# Antibody replacements against Klebsiella pneumoniae 2-hydroxy-3-oxopropionate reductase

Target sequence: MSTLPKVAVLGLGAMGHAFASNLLKNGFTVAGWNRSPARGEDLQAHGLSLHATPQQAVADAEVIISMLADGEATLEVLAQIAPACQPQAIYCQMGTIGLPETRQAIALLRELQPAMTYIDAPVSGTKAPAEKAVEVARSSAESDAMA

Starting Fv, numbered sequentially along each chain: VH: EVQLQESGPSLVKPSQTLSLTCSVTGDSITDDVWSWIRKFPGNKLEYMGYIDGPGNTYYHPSLKSRISITRDTSKNQYYLQLNSVTTEDTATYYCARFTMDYWGQGTSVTVSS VL: DIVLTQSPATLSVTPGDSVSLSCRASQSVSILLHWYQQKSHESPRLLIKYAKTLVSGIPSRFSGSGSGTDFTLSINSVETEDFGMYFCQQALRLPYTFGGGTKLEIK

Co-folded model of the target and the binder:
């Protein structure tokens, strides 16, 4: 049995909160960060490690799920976290951003942490997207075990 | 090797439409985002807008009522149309890849009676 | 719109001098700040991306620093081909904006 990867969830709005909650229910170790620190406090009782900075949230993460409000927020946070990420971590963009912002995010990540994998998996707000976050996280663990 | 080349008229009369072409070689325009930028007399640069692979556009708010960016994927070209020009639209016009690592050589456009 | 203010407007130097050009943003742009050189009758040439990353093929005498609102382009030992205009550009928020430029000219 492979161990589950450590996951960070950036952005704990309605969708990010649901992702973090579902990951915790499925036995993942989850770190979280949100610009408004009160978001996610309720999940601490369920095992969430809530961090004051996004850099702290991603430091031990093997999978990073981004559910930030828009492309500007996504680029700002990605620039902050990329140096703190593990070199081969998987960055999963699940918040909806446009193609130009996606191209910028990929280029920025390549410059700052070229060994990281970028996955573009935007979601609509149904239960299926939360299950997809679990699926992506499990696939990462399976790849590592086979390496 | 990506290369961009602007083409179009160098003189346009006020109230007419400025139409420019950017011809792209070395990459398919459907795989990236493509921009128009202009440089006014006095060295002021203005980002005008973009078109992406699927055909979505962004326009600078000050130009939104007058600008159109389109493409022809079969010719690997994208286009700028700027309606109702005035002398304030006199500038050098550049096409560039969205990341601005590749620019065309620029085309000088004068708006004059 | 994010306003970028470049200073000085003109910098007169002798080849061999070392110089620093300033770009200040009206609000934080993180590291999403690029530097361009433009010589007469040429298109802009990307020198530095993401505040500090030297573009392949650009001489190592060019360097960038800063984050947030304050950015610096440095040229160590100016050469004659370096004279021209220098622009900063923010790439965080549309519309992307450019600074007014610094003209680097021979004293």
């Amino acid at each position: 049995m492979s161990t589950l990867p450590k996951v960070a969830v950036l952005g704990l709005g309605a969708m990010g909160h649901a992702f973090a909650s579902n990951l915790l229910k499925n036995g993942f170790t989850v770190a979280g960060w949100n610009r408004s620190p009160a978001r996610g406090e309720d999940l601490q009782a369920h095992g969430l490690s809530l961090h004051a900075t996004p850099q702290q949230a991603v430091a031990d993460a093997e999978v990073i799920i981004s559910m930030l409000a828009d492309g500007e927020a996504t680029l700002e946070v990605l620039a902050q976290i990329a140096p703190a990420c593990q070199p081969q971590a998987i960055y999963c963009q699940m918040g909806t951003i446009g193609l130009p912002e996606t191209r910028q995010a990929i280029a920025l990540l390549r410059e700052l942490q070229p060994a990281m994998t970028y996955i573009d998996a935007p979601v609509s707000g149904t239960k299926a997207p939360a299950e997809k976050a679990v699926e992506v996280a499990r696939s990462s663990a399976e790849s590592d075990a086979m390496a | 090797e990506v290369q961009l080349q602007e083409s179009g008229p160098s003189l346009v009369k006020p109230s007419q439409t400025l139409s420019l072409t950017c011809s792209v070689t070395g990459d398919s325009i459907t795989d990236d985002v493509w921009s128009w930028i202009r440089k006014f007399p006095g060295n002021k640069l203005e980002y005008m807008g973009y078109i992406d692979g699927p055909g979505n556009t962004y326009y600078h708010p000050s130009l939104k009522s007058r600008i159109s960016i389109t493409r022809d994927t079969s010719k690997n070209q994208y286009y700028l149309q700027l309606n109702s020009v005035t002398t304030e639209d006199t500038a050098t016009y550049y096409c560039a890849r969205f990341t601005m690592d590749y620019w065309g050589q620029g085309t000088s456009v004068t708006v004059s009676s | 719109d994010i306003v970028l203010t470049q200073s000085p407007a003109t910098l007169s130097v002798t080849p061999g001098d070392s110089v620093s050009l300033s770009c200040r943003a009206s609000q934080s742009v993180s590291i999403l700040l690029h530097w361009y050189q433009q010589k007469s009758h040429e298109s802009p040439r990307l020198l530095i991306k993401y505040a500090k990353t030297l573009v392949s093929g650009i001489p190592s005498r060019f360097s960038g620093s800063g984050s947030g609102t304050d950015f610096t382009l440095s040229i160590n030992s100016v050469e004659t081909e370096d004279f021209g205009m220098y622009f900063c550009q923010q790439a965080l928020r549309l519309p992307y904006t450019f600074g007014g430029g610094t003209k680097l000219e021979i004293k």

All structures and binding effects here were predicted, not measured.

## 1. Light Ile31 to Leu

In CDR-L1, light Ile31 rested against target Ala79, Leu108 and Leu112. With Leu there, the binder was predicted to grip more loosely than the template, the best design so far. No reliable pose emerged. Leu is equally hydrophobic but branches differently, so shape probably mattered on this nonpolar patch.

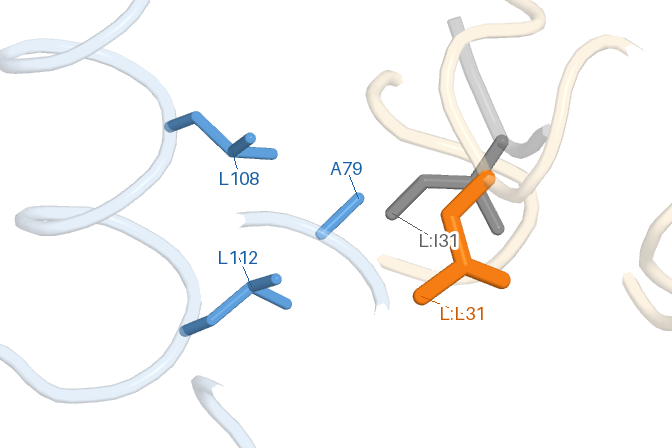
Light Ile31 to Leu by Ala79, Leu108 and Leu112, with the old side chain gray, the new one orange and target residues blue. Throughout, dashed lines are the polar contacts of just the one model drawn; only those that persist from model to model count as bonds in the text.

## 2. Light Ser30 to Phe

Light Ser30, also in CDR-L1, only grazed target Glu76 and Ala79. The Phe mutant's predicted affinity came out behind the template's.

The ring lay against target Glu76, Ala79 and Gln80, and light Arg93 gained a salt bridge to Glu76. However, heavy Asp52 lost its packing with target Leu99, light Leu32 with Leu75, and light Leu92 with Glu72, which may have outweighed the gains.

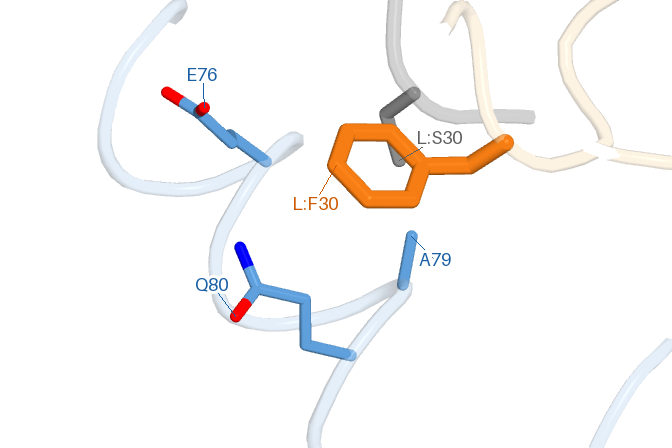
Light Ser30 to Phe by target Glu76, Ala79 and Gln80.

## 3. Light Ile31 to Thr

Thr replaced light Ile31 against target Ala79, Leu108 and Leu112. The result was a far looser predicted binder than the template, with no dependable pose. Thr keeps the beta branch but is smaller and polar, so it likely covered the patch poorly.

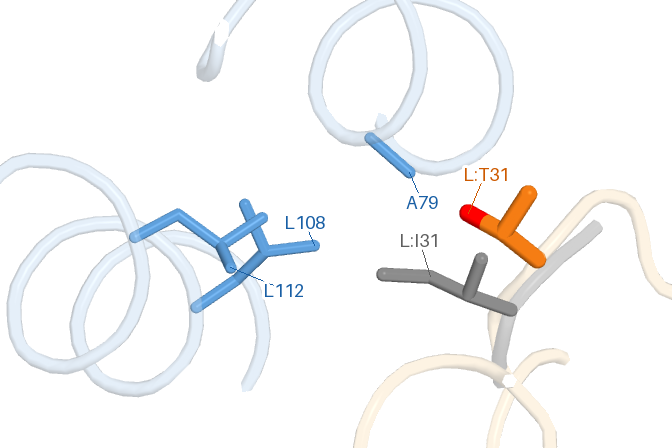
Light Ile31 to Thr by target Ala79, Leu108 and Leu112.

## 4. Heavy Gly53 to Lys

Heavy Gly53 in CDR-H2 just brushed target Leu99. In the model, Lys appeared to leave the binder worse at binding.

Lys found no lasting partner. Heavy Pro54 met target Leu99 while heavy Val33 and Asp52 left it. Heavy Asp31 lost its backbone hydrogen bond to target Arg103, and heavy Arg97 came near that like charge. The loop may have needed glycine's flexibility.

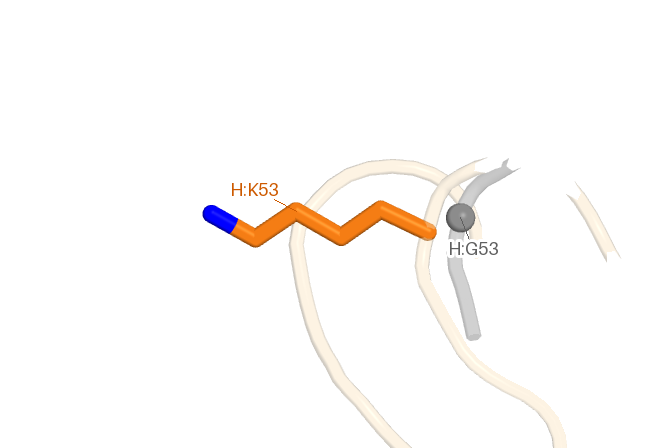
Heavy Gly53 to Lys, with no target residue near enough to draw.

## 5. Light Ile31 to Arg

Light Ile31, beside target Ala79, Leu108 and Leu112, became Arg. This interface was predicted to bind far worse, and no trustworthy pose was found. A long, charged side chain presumably suited the hydrophobic surface badly.

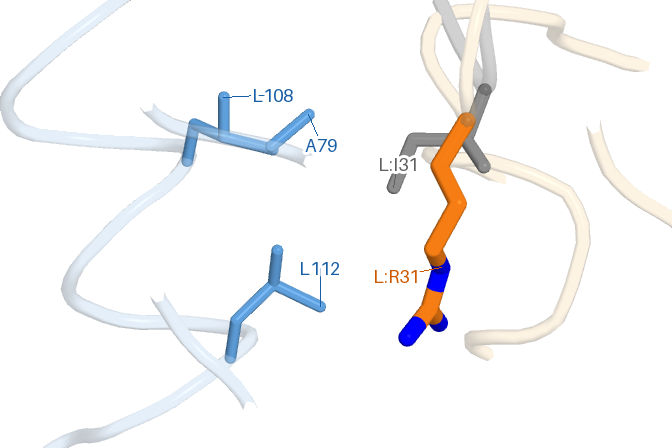
Light Ile31 to Arg by target Ala79, Leu108 and Leu112.

## 6. Light Leu92 to Val

Light Leu92 in CDR-L3 leaned on target Glu72 and Glu76. With Val, the modelled grip was far looser than the template's. The pose was uncertain, but the shorter Val may have lacked the reach for this helix.

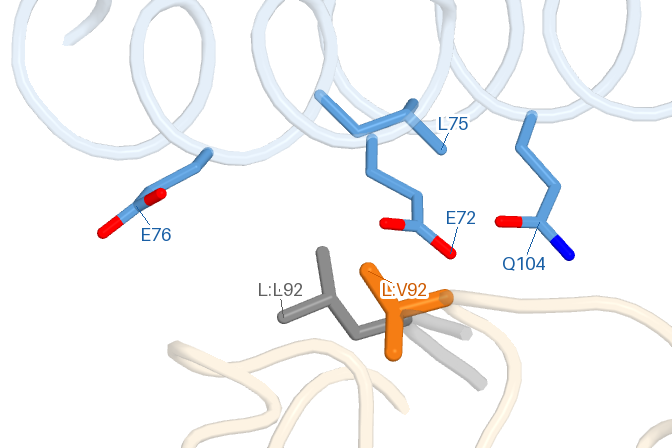
Light Leu92 to Val by target Glu72, Leu75 and Glu76.

## 7. Light Leu32 to Glu

Light Leu32 in CDR-L1 touched target Leu75. The Glu mutant's computed affinity fell far behind the template's, and its placement was unreliable. Burying a carboxylate against leucine costs hydration, a plausible explanation.

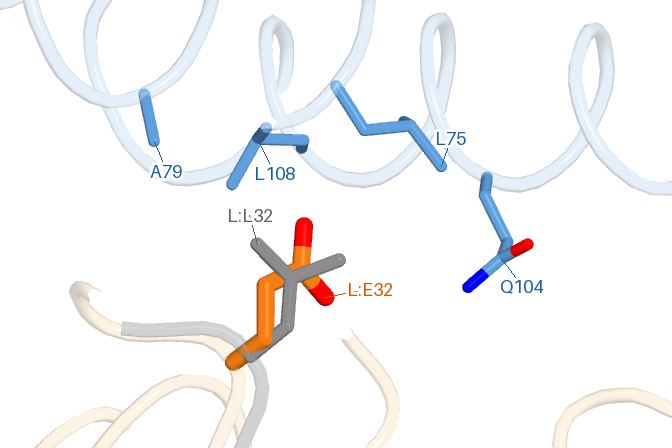
Light Leu32 to Glu by target Leu75, Gln104 and Leu108.

## 8. Light Ala91 to Thr

Light Ala91 in CDR-L3 hydrogen-bonded to target Gln104 through its backbone. Thr gave a tighter predicted binder and became the template.

The backbone bond remained, and Thr added another hydrogen bond to Gln104. Its hydroxyl, a natural partner for a glutamine amide, probably explained the gain.

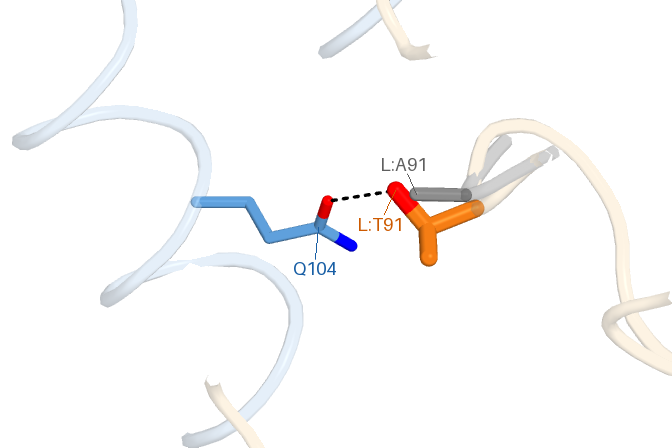
Light Ala91 to Thr by target Gln104.

## 9. Light Arg93 to Phe

In this template, light Arg93 of CDR-L3 lay along target Glu72 and formed salt bridges with Glu72 and Glu76. Phe appeared to leave the modelled binder far worse at binding, with no convincing pose. A neutral ring cannot pair with those acids, which was the likely cost.

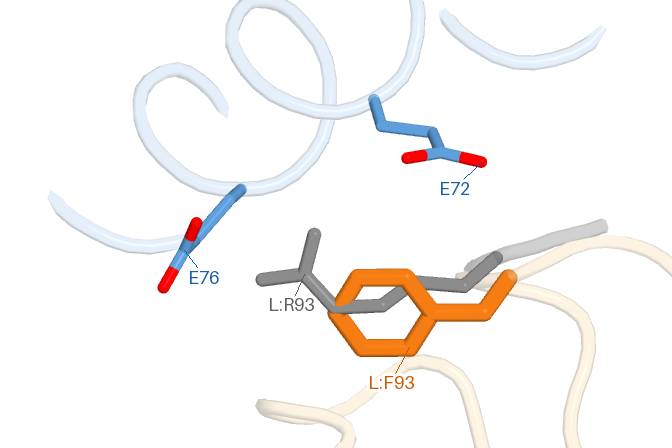
Light Arg93 to Phe by target Glu72 and Glu76.

## 10. Heavy Asp32 to His

Heavy Asp32 in CDR-H1 made a salt bridge with target Arg103. With His, the interface was predicted to bind worse.

His hardly reached Arg103, and light Thr91 lost its backbone bond to target Gln104. Apparently nothing made up for the missing charge pair.

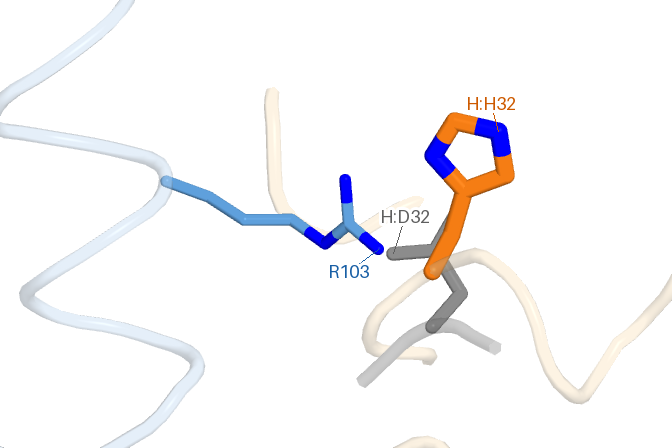
Heavy Asp32 to His by target Arg103.

## 11. Light Leu92 to Val

Light Leu92, now resting on target Leu75 and Glu76, was changed to Val in the Thr91 template. The predicted grip was again far looser. Val kept Glu76 but lost Leu75, supporting the idea that this position needed length.

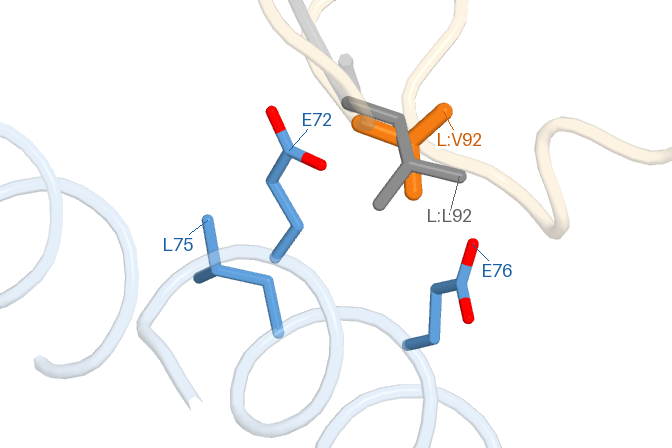
Light Leu92 to Val by target Glu72, Leu75 and Glu76.

## 12. Light Leu94 to Gln

Light Leu94 in CDR-L3 made a backbone hydrogen bond to target Glu72. The Gln mutant's predicted affinity came out ahead, and it became the template, retaining Thr91.

The backbone bond persisted, and light Tyr50 gained a hydrogen bond to target Gln104. Gln94 itself added no contact, so the benefit may have been indirect, or came from a polar group suiting the acidic surroundings.

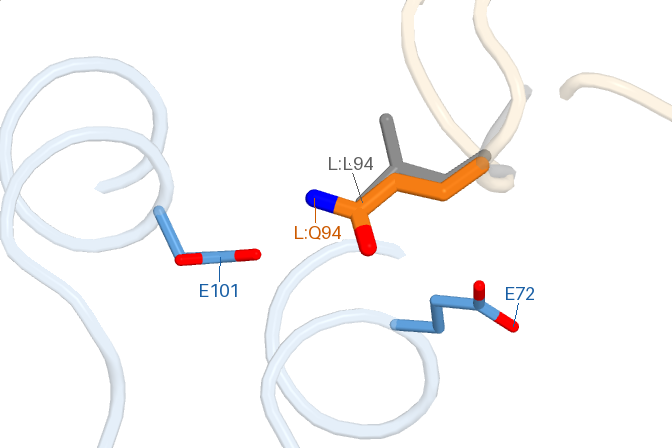
Light Leu94 to Gln by target Glu72 and Glu101.

## 13. Heavy Asp32 to Trp

Trp replaced heavy Asp32, the salt-bridge partner of target Arg103. The mutant was predicted to be about as tight a binder as the template, which stayed unchanged.

Trp settled against Arg103, while light Tyr50 lost its bond to target Gln104. A broad ring against arginine, perhaps a cation-pi interaction, seemed to compensate where the smaller His had not.

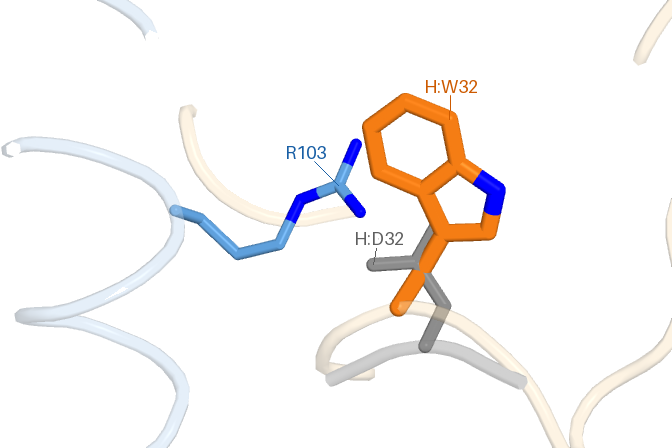
Heavy Asp32 to Trp by target Arg103.

## 14. Light Ser30 to Phe

Light Ser30, now just skimming target Ala79, was changed to Phe alongside Thr91 and Gln94. In the model this left the binder better at binding, and it became the template.

Phe again covered target Glu76, Ala79 and Gln80, and light Ile31 reached Glu111. Light Leu32 lost target Leu75, and light Tyr50 lost its Gln104 bond. The ring's own contacts matched those in mutant 2, so the reversal presumably reflected the altered CDR-L3, though neither earlier replacement could be singled out.

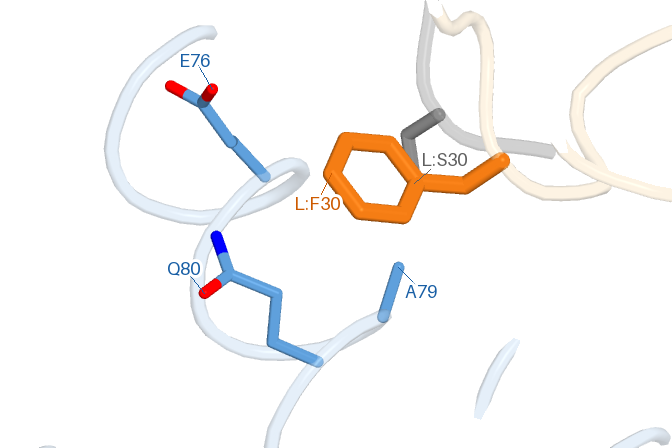
Light Ser30 to Phe by target Glu76, Ala79 and Gln80.

## 15. Light Leu32 to Thr

Light Leu32 by now sat against target Leu108. With Thr, the interface was predicted to bind worse.

Thr scarcely met Leu108. Light Phe30 lost target Glu76, light Leu92 lost Leu75, and light Thr91 lost a hydrogen bond to Gln104. Heavy Asp52 gained packing with target Pro100, and light Tyr96 a bond to Gln104. As with Glu, removing hydrophobic bulk was the likely problem.

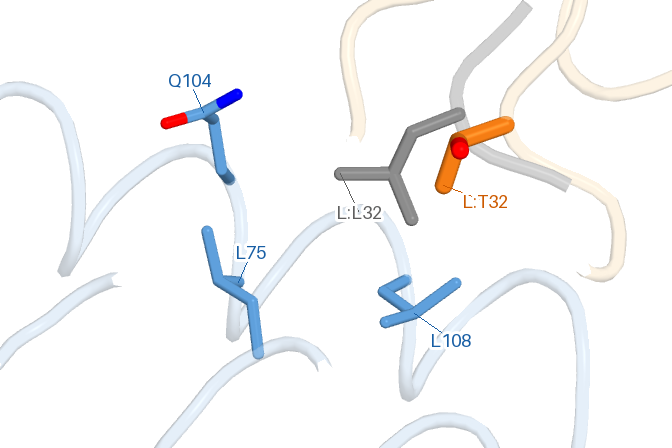
Light Leu32 to Thr by target Leu75, Gln104 and Leu108.

## 16. Heavy Asp52 to Ser

Heavy Asp52 in CDR-H2 had only a faint contact with target Leu99. With Ser, the predicted grip was far looser than the template's, and no reliable pose emerged. So faint a contact did not explain this; Asp may have supported the loop's shape.

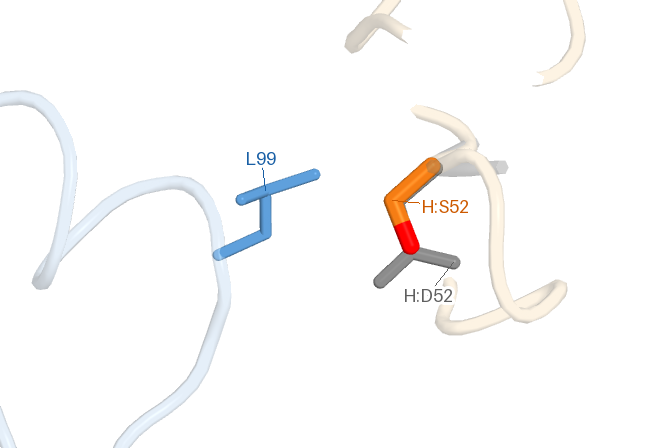
Heavy Asp52 to Ser, overlaid on the template's pose, by target Leu99.

## What the predictions favored

The best design was mutant 14, carrying light Ser30 to Phe, Ala91 to Thr and Leu94 to Gln. It was predicted to bind far better than the starting Fv, with a confidently modelled interface.

Final sequence: VH: EVQLQESGPSLVKPSQTLSLTCSVTGDSITDDVWSWIRKFPGNKLEYMGYIDGPGNTYYHPSLKSRISITRDTSKNQYYLQLNSVTTEDTATYYCARFTMDYWGQGTSVTVSS VL: DIVLTQSPATLSVTPGDSVSLSCRASQSVFILLHWYQQKSHESPRLLIKYAKTLVSGIPSRFSGSGSGTDFTLSINSVETEDFGMYFCQQTLRQPYTFGGGTKLEIK

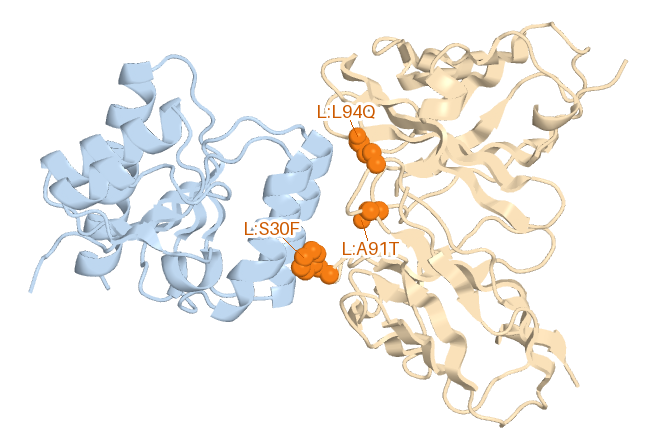
The final complex, with the target pale blue, the binder pale orange and the replaced side chains as orange spheres.

On this helical site, the predictions favored hydrophobic side chains of the right shape and reach: light Ile31 and Leu32 at target Leu108, and light Leu92 at Leu75. Light Phe30 helped over target Glu76, Ala79 and Gln80, but only with the revised CDR-L3.

The favored polar partners were light Thr91 for target Gln104, and light Arg93 for Glu72 and Glu76, with Gln preferred to Leu at light 94. Target Arg103 accepted an acid or a large aromatic at heavy 32. Heavy Val33, Tyr50 and Phe98 around target Pro100, and light Tyr50 and Thr53 at Glu111, also carried the interface but were never varied.

The changes to avoid, by these predictions, were shortening, reshaping or adding polarity to the light chain's hydrophobic contacts, swapping light Arg93 for a neutral ring, and putting His at heavy 32. Heavy Asp52 and Gly53 were also best left alone, despite how little target they touched.